The target is the damage-inducible protein YebG from Gammaproteobacteria.

Target sequence: MAVIVKYVVERNGVEKMTSTSKKEADAYDKMLDVADGLTDFISTSPLEIDDRLAEELALYLAQNSASLQVLLKGGQLKAAVETEEKTTKAKKTPKNTVEKEAA

Starting nanobody (VHH) binder: QVQLVESGGGLVQPGRSLRLSCAASGYFFEDLTFAWYRQAPGKQRELVASITAFGSTNYADSVKGRFTISRDNGKNTVYLQMNSLKPEDTAVYYCNVVFFNYWGQGTQVTVSS

In silico complex, binder last:
């Protein structure tokens, strides 16, 4: 039996996400703010964009903001080759498992 | 931290079907895009299918018409229905959630006569 702390990300009284990690919740909360900002930015365009499509596009871009920033700075995305992995997403990762022994 | 758990892999004969599941522990994923990737021995990991929060899907050319990605937000689960399996589909299949970039540990699919 343990005390469990949960962080809830909410918009207008609707639960969007719940996590036991504050870091994840804060990141998700920021992602949703970015999506809202992108939706607003798209609405300033002279393009006739369906509201639902604008929301979907904004959300997709917000979820991929790191890749988007690379492109905006004139870089190129890596190919679909996965030469490095995070296939070891252990629960509550070993944030600092036994250090690698500085040796 | 969230954990993604794949299940449903196995050994099947060519032409048969399998359904993979990816369950996310501990929270709602309704806003996030999910993807299935696969990696065969000696090959690089490749995108198989993805699905957005709005239900829009994308497929690799090699699986179009045979594989279907779907999601059930109420169960925090993403599925990959794999029909008409071929030996070339043999791989470890991984679930991925975009944004957090978390990966499951994979489930083996082997298609052999």
């Amino acid at each position: 039996m343990a005390v469990i702390v949960k962080y809830v990300v909410e918009r207008n009284g609707v639960e969007k996400m719940t996590s036991t990690s504050k870091k994840e919740a804060d990141a998700y909360d920021k992602m949703l703010d970015v999506a809202d900002g992108l939706t607003d930015f798209i609405s300033t365009s002279p393009l006739e964009i369906d509201d639902r499509l604008a929301e979907e596009l904004a959300l997709y871009l917000a979820q991929n903001s790191a890749s988007l920033q690379v492109l905006l700075k004139g870089g190129q995305l890596k190919a679909a080759v996965e030469t490095e992995e995070k296939t070891t997403k252990a629960k509550k990762t070993p944030k600092n498992t036994v250090e690698k022994e500085a040796a | 931290q969230v954990q993604l758990v794949e299940s449903g892999g196995g050994l099947v004969q060519p032409g048969r079907s399998l359904r993979l599941s990816c369950a996310a522990s501990g929270y709602f994923f309704e806003d996030l895009t999910f993807a299935w990737y696969r990696q065969a021995p000696g090959k690089q990991r490749e995108l198989v299918a993805s699905i957005t929060a709005f239900g829009s899907t994308n497929y690799a050319d090699s699986v179009k018409g045979r594989f279907t990605i779907s999601r059930d937000n109420g169960k925090n689960t993403v599925y990959l229905q794999m029909n008409s399996l071929k030996p070339e589909d043999t791989a470890v299949y991984y679930c991925n959630v975009v944004f957090f970039n978390y990966w499951g540990q994979g489930t083996q699919v082997t298609v052999s006569s």

All structures and binding outcomes here are computational predictions, and none has been measured.

## Round 1: D31T and Y102L

Binder D31, in CDR1, forms a salt bridge with target K16, hydrogen bonds to Y28, rests against Y28 and L59, and makes a backbone hydrogen bond to Q63. Binder Y102, in CDR3, touches and hydrogen bonds to target E24. What do D31T and Y102L do together?

Prediction: The variant greatly underperforms the starting design in silico and cannot be placed reliably on the target. Lost polar bonds at either position could be responsible. The starting design remains the parent sequence, which is replaced only when a variant outperforms it.

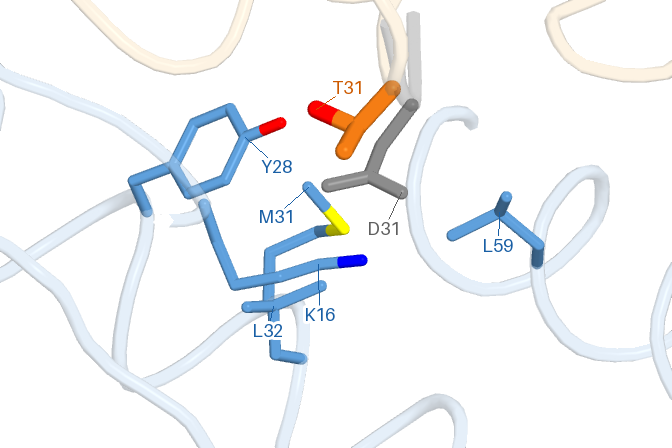
D31T overlaid on the parent pose near target K16, Y28 and L59, with the old side chain gray, the new one orange and target residues blue. Throughout, dashed lines are the polar contacts of just the one model drawn; only those that persist from model to model count as bonds in the text.

## Round 2: A53P

Binder A53, in CDR2, only grazes target L59. How does A53P fare?

Prediction: It underperforms by a wide margin in silico. The binder shifts, bringing P53 and F54 against target L59 while F100 leaves target M17. Proline's rigid ring may distort the loop at a cost the added packing cannot repay.

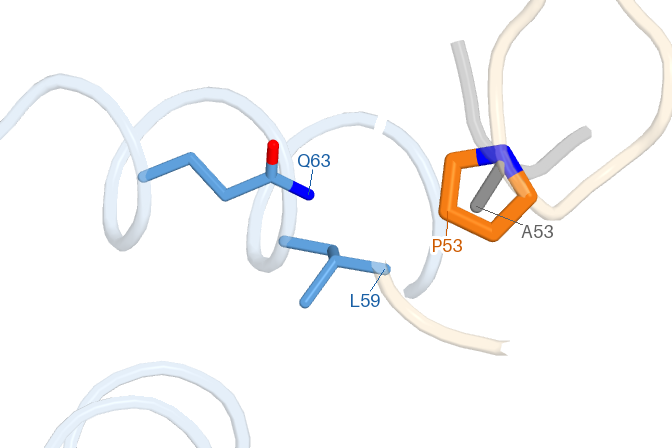
A53P beside target L59 and Q63.

## Round 3: D31H and S56Y

Binder D31 pairs with target K16, and binder S56, in CDR2, hydrogen bonds to target E56. What follows from D31H with S56Y?

Prediction: In silico, the pair underperforms the parent sequence. H31 lies against target K16, Y28 and L32 without the salt bridge, and Y56 touches target E56 without the hydrogen bond. Trading polar bonds for bulk probably hurts, though the two changes cannot be separated.

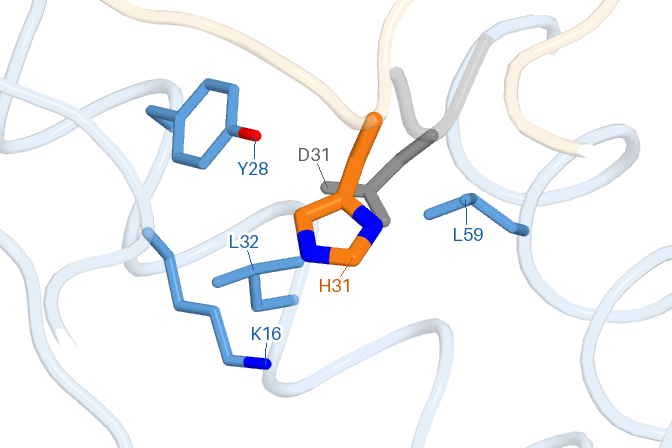
D31H among target K16, Y28, L32 and L59.

## Round 4: D31E and F54L

Binder D31 bonds to target K16 and Y28, while F54, in CDR2, lies across target R52, E55 and E56. D31E keeps the charge and F54L keeps a hydrophobic side chain. What is the result?

Prediction: This combination underperforms in silico. The binder moves, putting E31 by target S21 and K23, and L54 on target T20. Both positions lose their former partners, suggesting that length and shape matter even when the chemistry is similar.

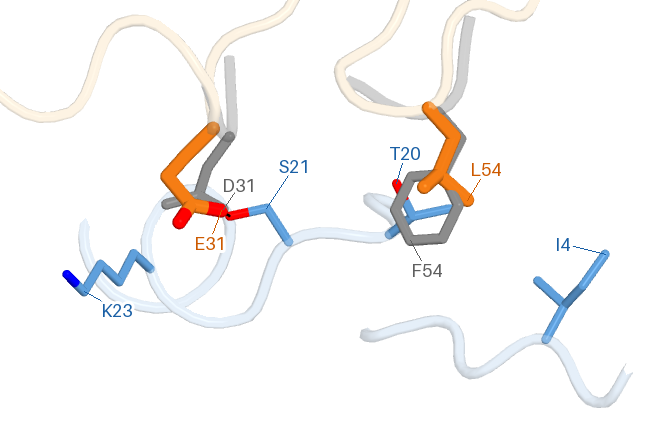
D31E and F54L near target T20, S21 and K23, with the old binder overlaid on the new pose.

## Round 5: Y27N and F54R

Binder Y27, in CDR1, rests on target M17, and binder F54 covers target R52, E55 and E56. How do Y27N and F54R affect the design?

Prediction: The design underperforms heavily in silico, with no dependable binding arrangement. Removing two aromatic rings may cost important packing, but there are no trustworthy new contacts to confirm this.

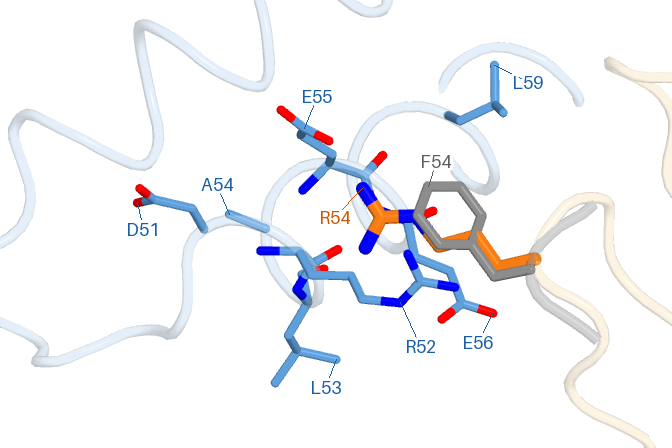
F54R superimposed on the parent pose by target R52, E55 and E56.

## Round 6: L32I and F99K

Binder L32, in CDR1, touches target Y28. Binder F99, in CDR3, sits against target A27, M31 and Q63. What happens with L32I and F99K?

Prediction: Together they strongly underperform in silico, and the binder's placement is uncertain. A charged lysine plausibly suits the largely nonpolar patch poorly, although isoleucine's different branching could also contribute.

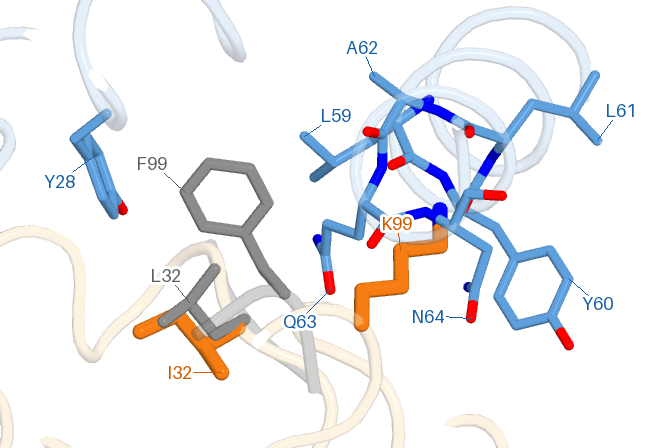
F99K and L32I laid onto the parent pose near target Y28, L59 and Q63.

## Round 7: F54L

The ring of binder F54 spans target R52, E55 and E56. What does F54L do alone?

Prediction: Leucine underperforms phenylalanine in silico. In a shifted pose, L54 reaches only target E56. The broad ring probably covers the carbon-rich stems of these charged residues better than leucine can.

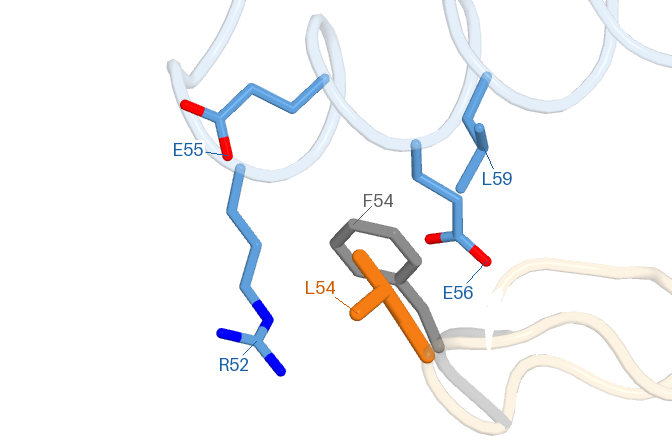
F54L beside target R52, E55, E56 and L59.

## Round 8: D31Q

The carboxylate of binder D31 engages target K16 and Y28. How does the longer, neutral side chain of D31Q compare?

Prediction: On its own, this change greatly underperforms in silico. Q31 keeps the contact with target L59 and the backbone bond to Q63, but loses both K16 and Y28. This points to the short, charged aspartate as an anchor.

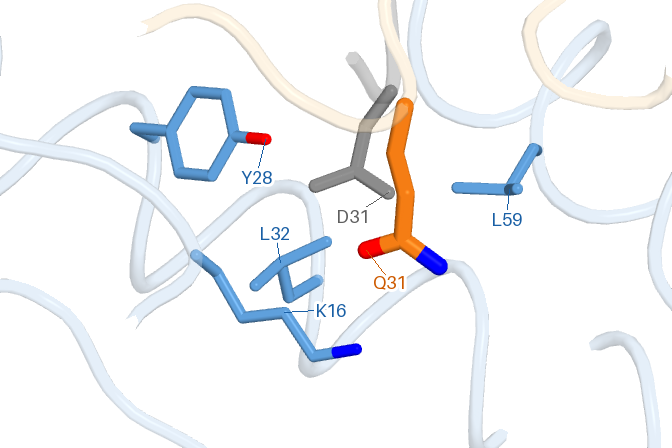
D31Q among target K16, Y28, L32 and L59.

## Round 9: T52G and F99L

Binder T52, in CDR2, hydrogen bonds to target E56, and binder F99 meets target A27, M31 and Q63. What comes of T52G with F99L?

Prediction: The pair outperforms in silico and becomes the parent sequence. G52 scarcely reaches target E56, but binder A53 and F54 gain backbone hydrogen bonds to it. L99 fits against target Y28, M31 and Q63. Binder L32 gains target M31, while binder F100 loses target M17 and Y28. Smaller side chains may let the loops settle differently, though neither change can be credited alone.

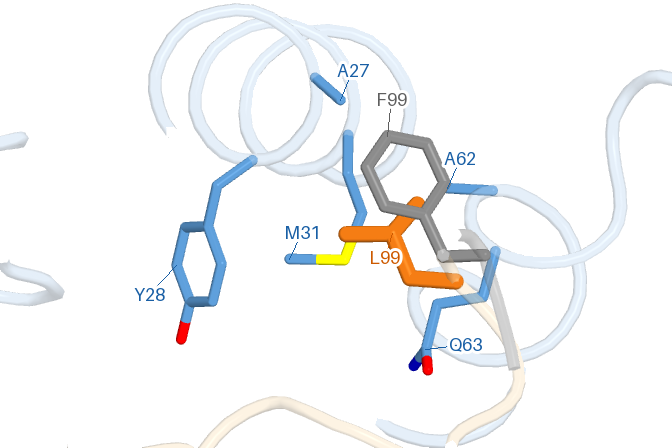
F99L near target A27, Y28, M31 and Q63.

## Round 10: L99M and F100Y

In CDR3, binder L99 now contacts target Y28, M31 and Q63, and binder F100 leans on target E24. What is the effect of L99M and F100Y?

Prediction: The variant roughly matches the parent sequence in silico and is not kept. M99 touches target A27, M31 and Q63, and Y100 hydrogen bonds to the backbone of target E24. Contacts lost by binder L32, T33 and V98 may offset that new bond.

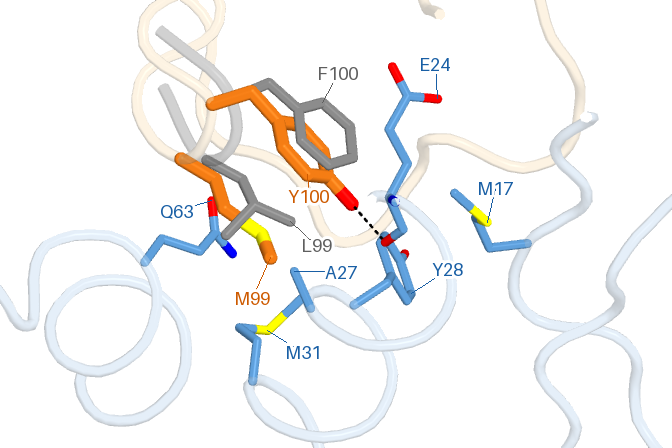
L99M and F100Y with target E24, A27, Y28, M31 and Q63.

## Round 11: S56H

Binder S56 hydrogen bonds to target E56 through both backbone and side chain. How does S56H perform?

Prediction: Histidine underperforms in silico. It touches and hydrogen bonds to target E56, but the backbone bond disappears. The smaller serine probably lets the loop approach the carboxylate more closely.

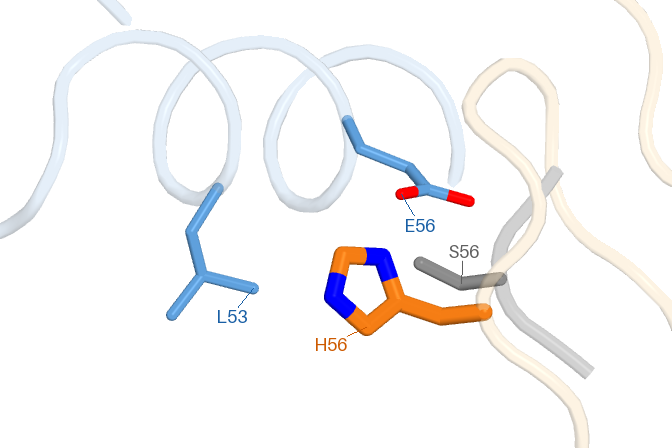
S56H beside target L53 and E56.

## Round 12: L32S

Binder L32 nestles against target Y28 and M31. What does L32S do?

Prediction: In silico, it underperforms the parent sequence. S32 only brushes target Y28 and Q63, so serine seems too small and polar to replace leucine's hydrophobic packing.

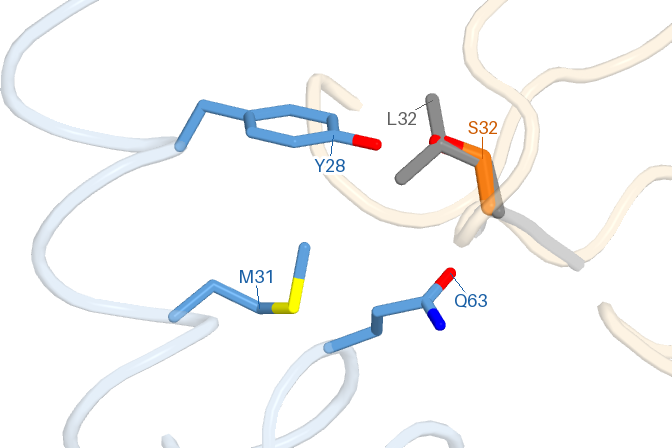
L32S near target Y28, M31 and Q63.

## Round 13: G52L

Binder G52 has only a faint contact with target E56. What happens when G52L adds a side chain?

Prediction: The variant outperforms in silico, and G52L joins F99L in the parent sequence. L52 presses against target E56 and Y60. That added packing appears to outweigh the hydrogen bonds lost from binder T33 to target Q63 and from binder A53 to target E56.

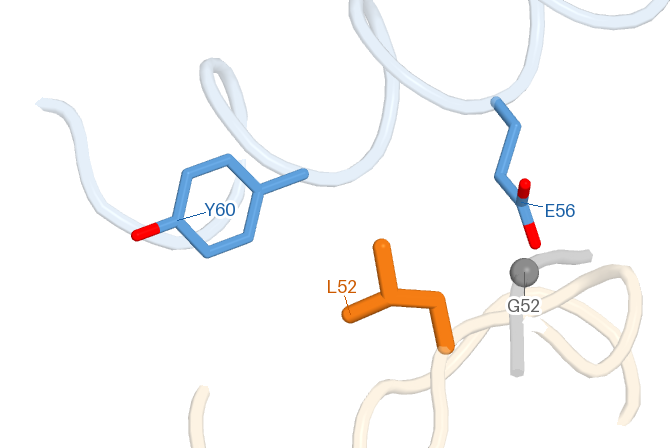
G52L beside target E56 and Y60.

## Round 14: D31S and A53S

Binder D31 still bonds to target K16, Y28 and Q63, and now touches target L32. Binder A53 skims target E56 and L59. How do D31S and A53S fare?

Prediction: They underperform severely in silico, leaving no reliable pose. Losing the aspartate is a likely cause, given round 8, but a cost from A53S cannot be excluded.

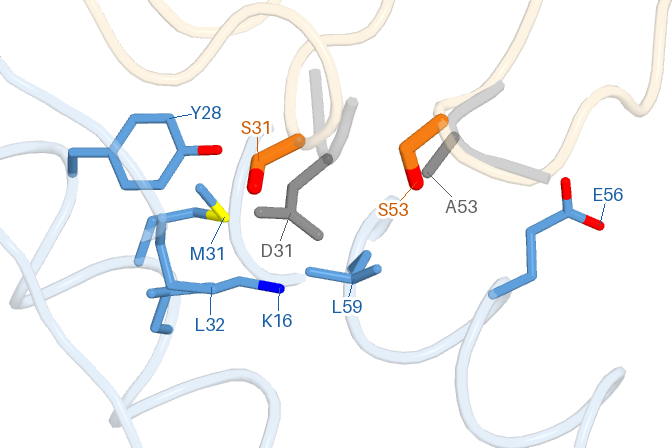
D31S and A53S overlaid on the parent pose near target K16, Y28, E56 and L59.

## Round 15: D31V and N101L

Binder D31 holds the salt bridge to target K16, whereas N101, in CDR3, makes only glancing contact with target T97 and V98. What do D31V and N101L bring?

Prediction: The result is a large underperformance in silico, and the binder's position is unresolved. Valine cannot reproduce aspartate's side-chain bonds, which probably matters, while the effect of N101L alone is unknown.

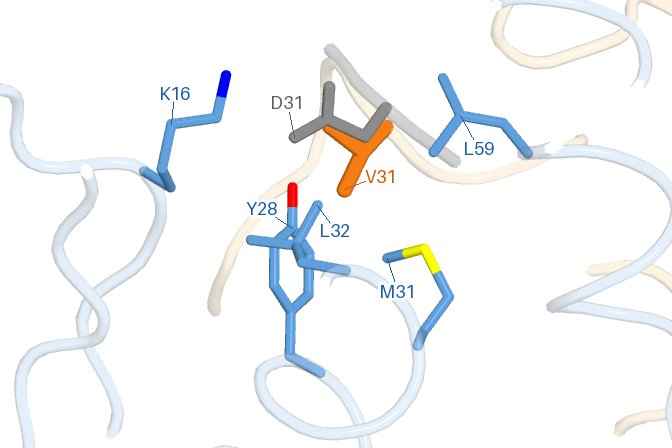
D31V superimposed on the parent pose by target K16, Y28 and L32.

## Round 16: F54Y and V98T

Binder F54 covers target R52, E55, E56 and L59, with a backbone bond to E56. Binder V98, in CDR3, lightly touches target Q63 and N64. What follows from F54Y and V98T?

Prediction: Performance in silico is about level, so the parent sequence stays. Y54 keeps the same contacts and adds a hydrogen bond to target E55, while T98 remains peripheral. The new bond may do little more than replace bonds to water.

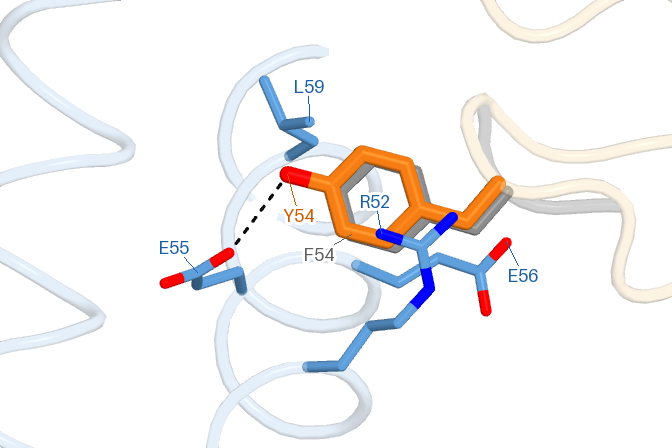
F54Y against target R52, E55, E56 and L59.

## Round 17: L99S

Binder L99 sits among target Y28, M31 and Q63. How does L99S compare?

Prediction: Serine underperforms leucine by a large margin in silico. It retains only target Q63, and binder Q1, V2 and F100 all lose contacts with target E24 as the pose moves. Hydrophobic bulk here seems to help seat neighbouring parts of the interface.

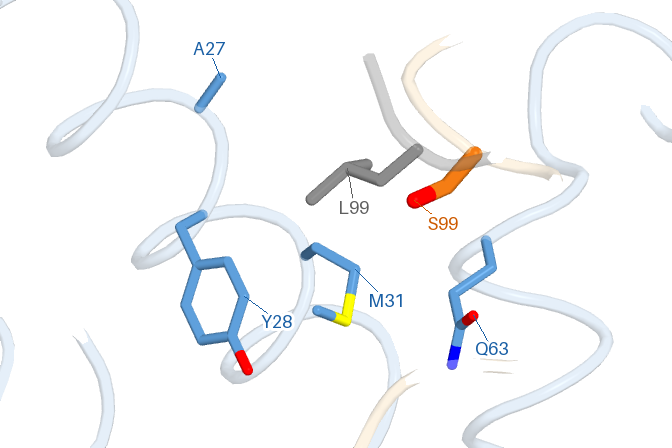
L99S near target A27, Y28, M31 and Q63.

## Round 18: F54L and G55R

Binder F54 lies over target R52, E55, E56 and L59, and its CDR2 neighbour G55 makes a backbone hydrogen bond to target E56. What do F54L and G55R do together?

Prediction: The pair underperforms in silico and is not carried forward. L54 has packing and backbone bonds with target R52 and E56 but loses E55 and L59. Binder R55 simply keeps the backbone bond. Reduced coverage by leucine is a plausible cause, as in round 7, though G55R is not tested alone.

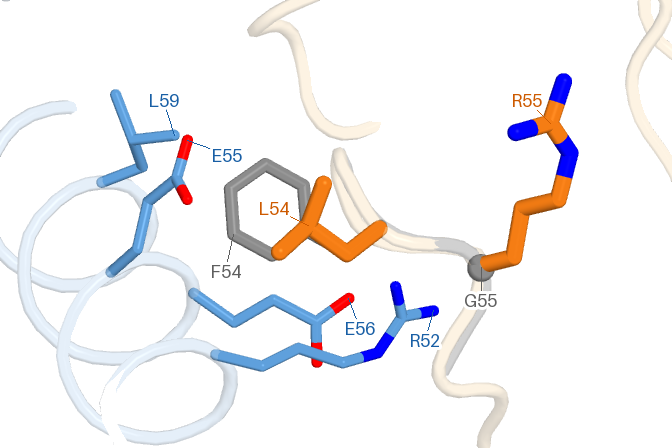
F54L and G55R beside target R52, E55, E56 and L59.

## The final design

The best design comes from round 13 and differs from the start by T52L and F99L. It far outperforms the starting design in silico, and its interface is predicted with moderate confidence.

Final sequence: QVQLVESGGGLVQPGRSLRLSCAASGYFFEDLTFAWYRQAPGKQRELVASILAFGSTNYADSVKGRFTISRDNGKNTVYLQMNSLKPEDTAVYYCNVVLFNYWGQGTQVTVSS

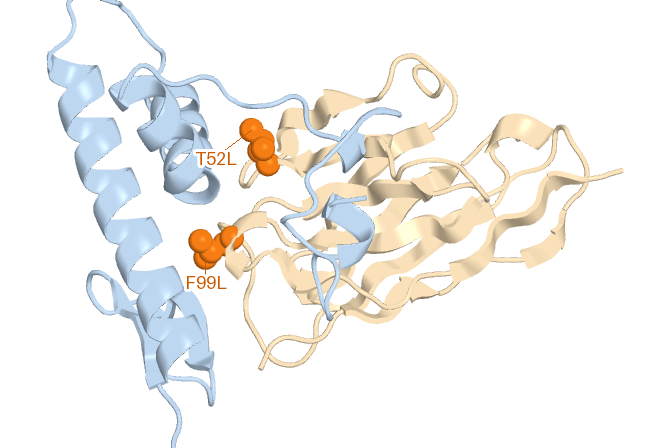
The whole final complex, with the target pale blue, the binder pale orange and the side chains that differ from the start as orange spheres.

## What YebG wants from a binder

In CDR1, the predictions favor aspartate at binder position 31, facing target K16 and Y28. Every variant replacing it underperforms, although only D31Q is tested alone. Next door, they favor leucine over serine at position 32, against target Y28.

In CDR2, they favor leucine at 52 to reach target E56 and Y60, and an aromatic ring at 54 to cover target R52, E55, E56 and L59. A small serine at 56 joins the loop's backbone in hydrogen bonding to target E56. In CDR3, they favor a hydrophobic residue such as leucine at 99, against target Y28, M31 and Q63.

The predictions argue against proline at binder position 53, leucine at 54, bulky rings at 56, and serine or possibly lysine at 99. An extra hydrogen bond does not guarantee better predicted binding. The favored design adds well-fitted hydrophobic packing while preserving the polar bonds to target K16, Y28 and E56.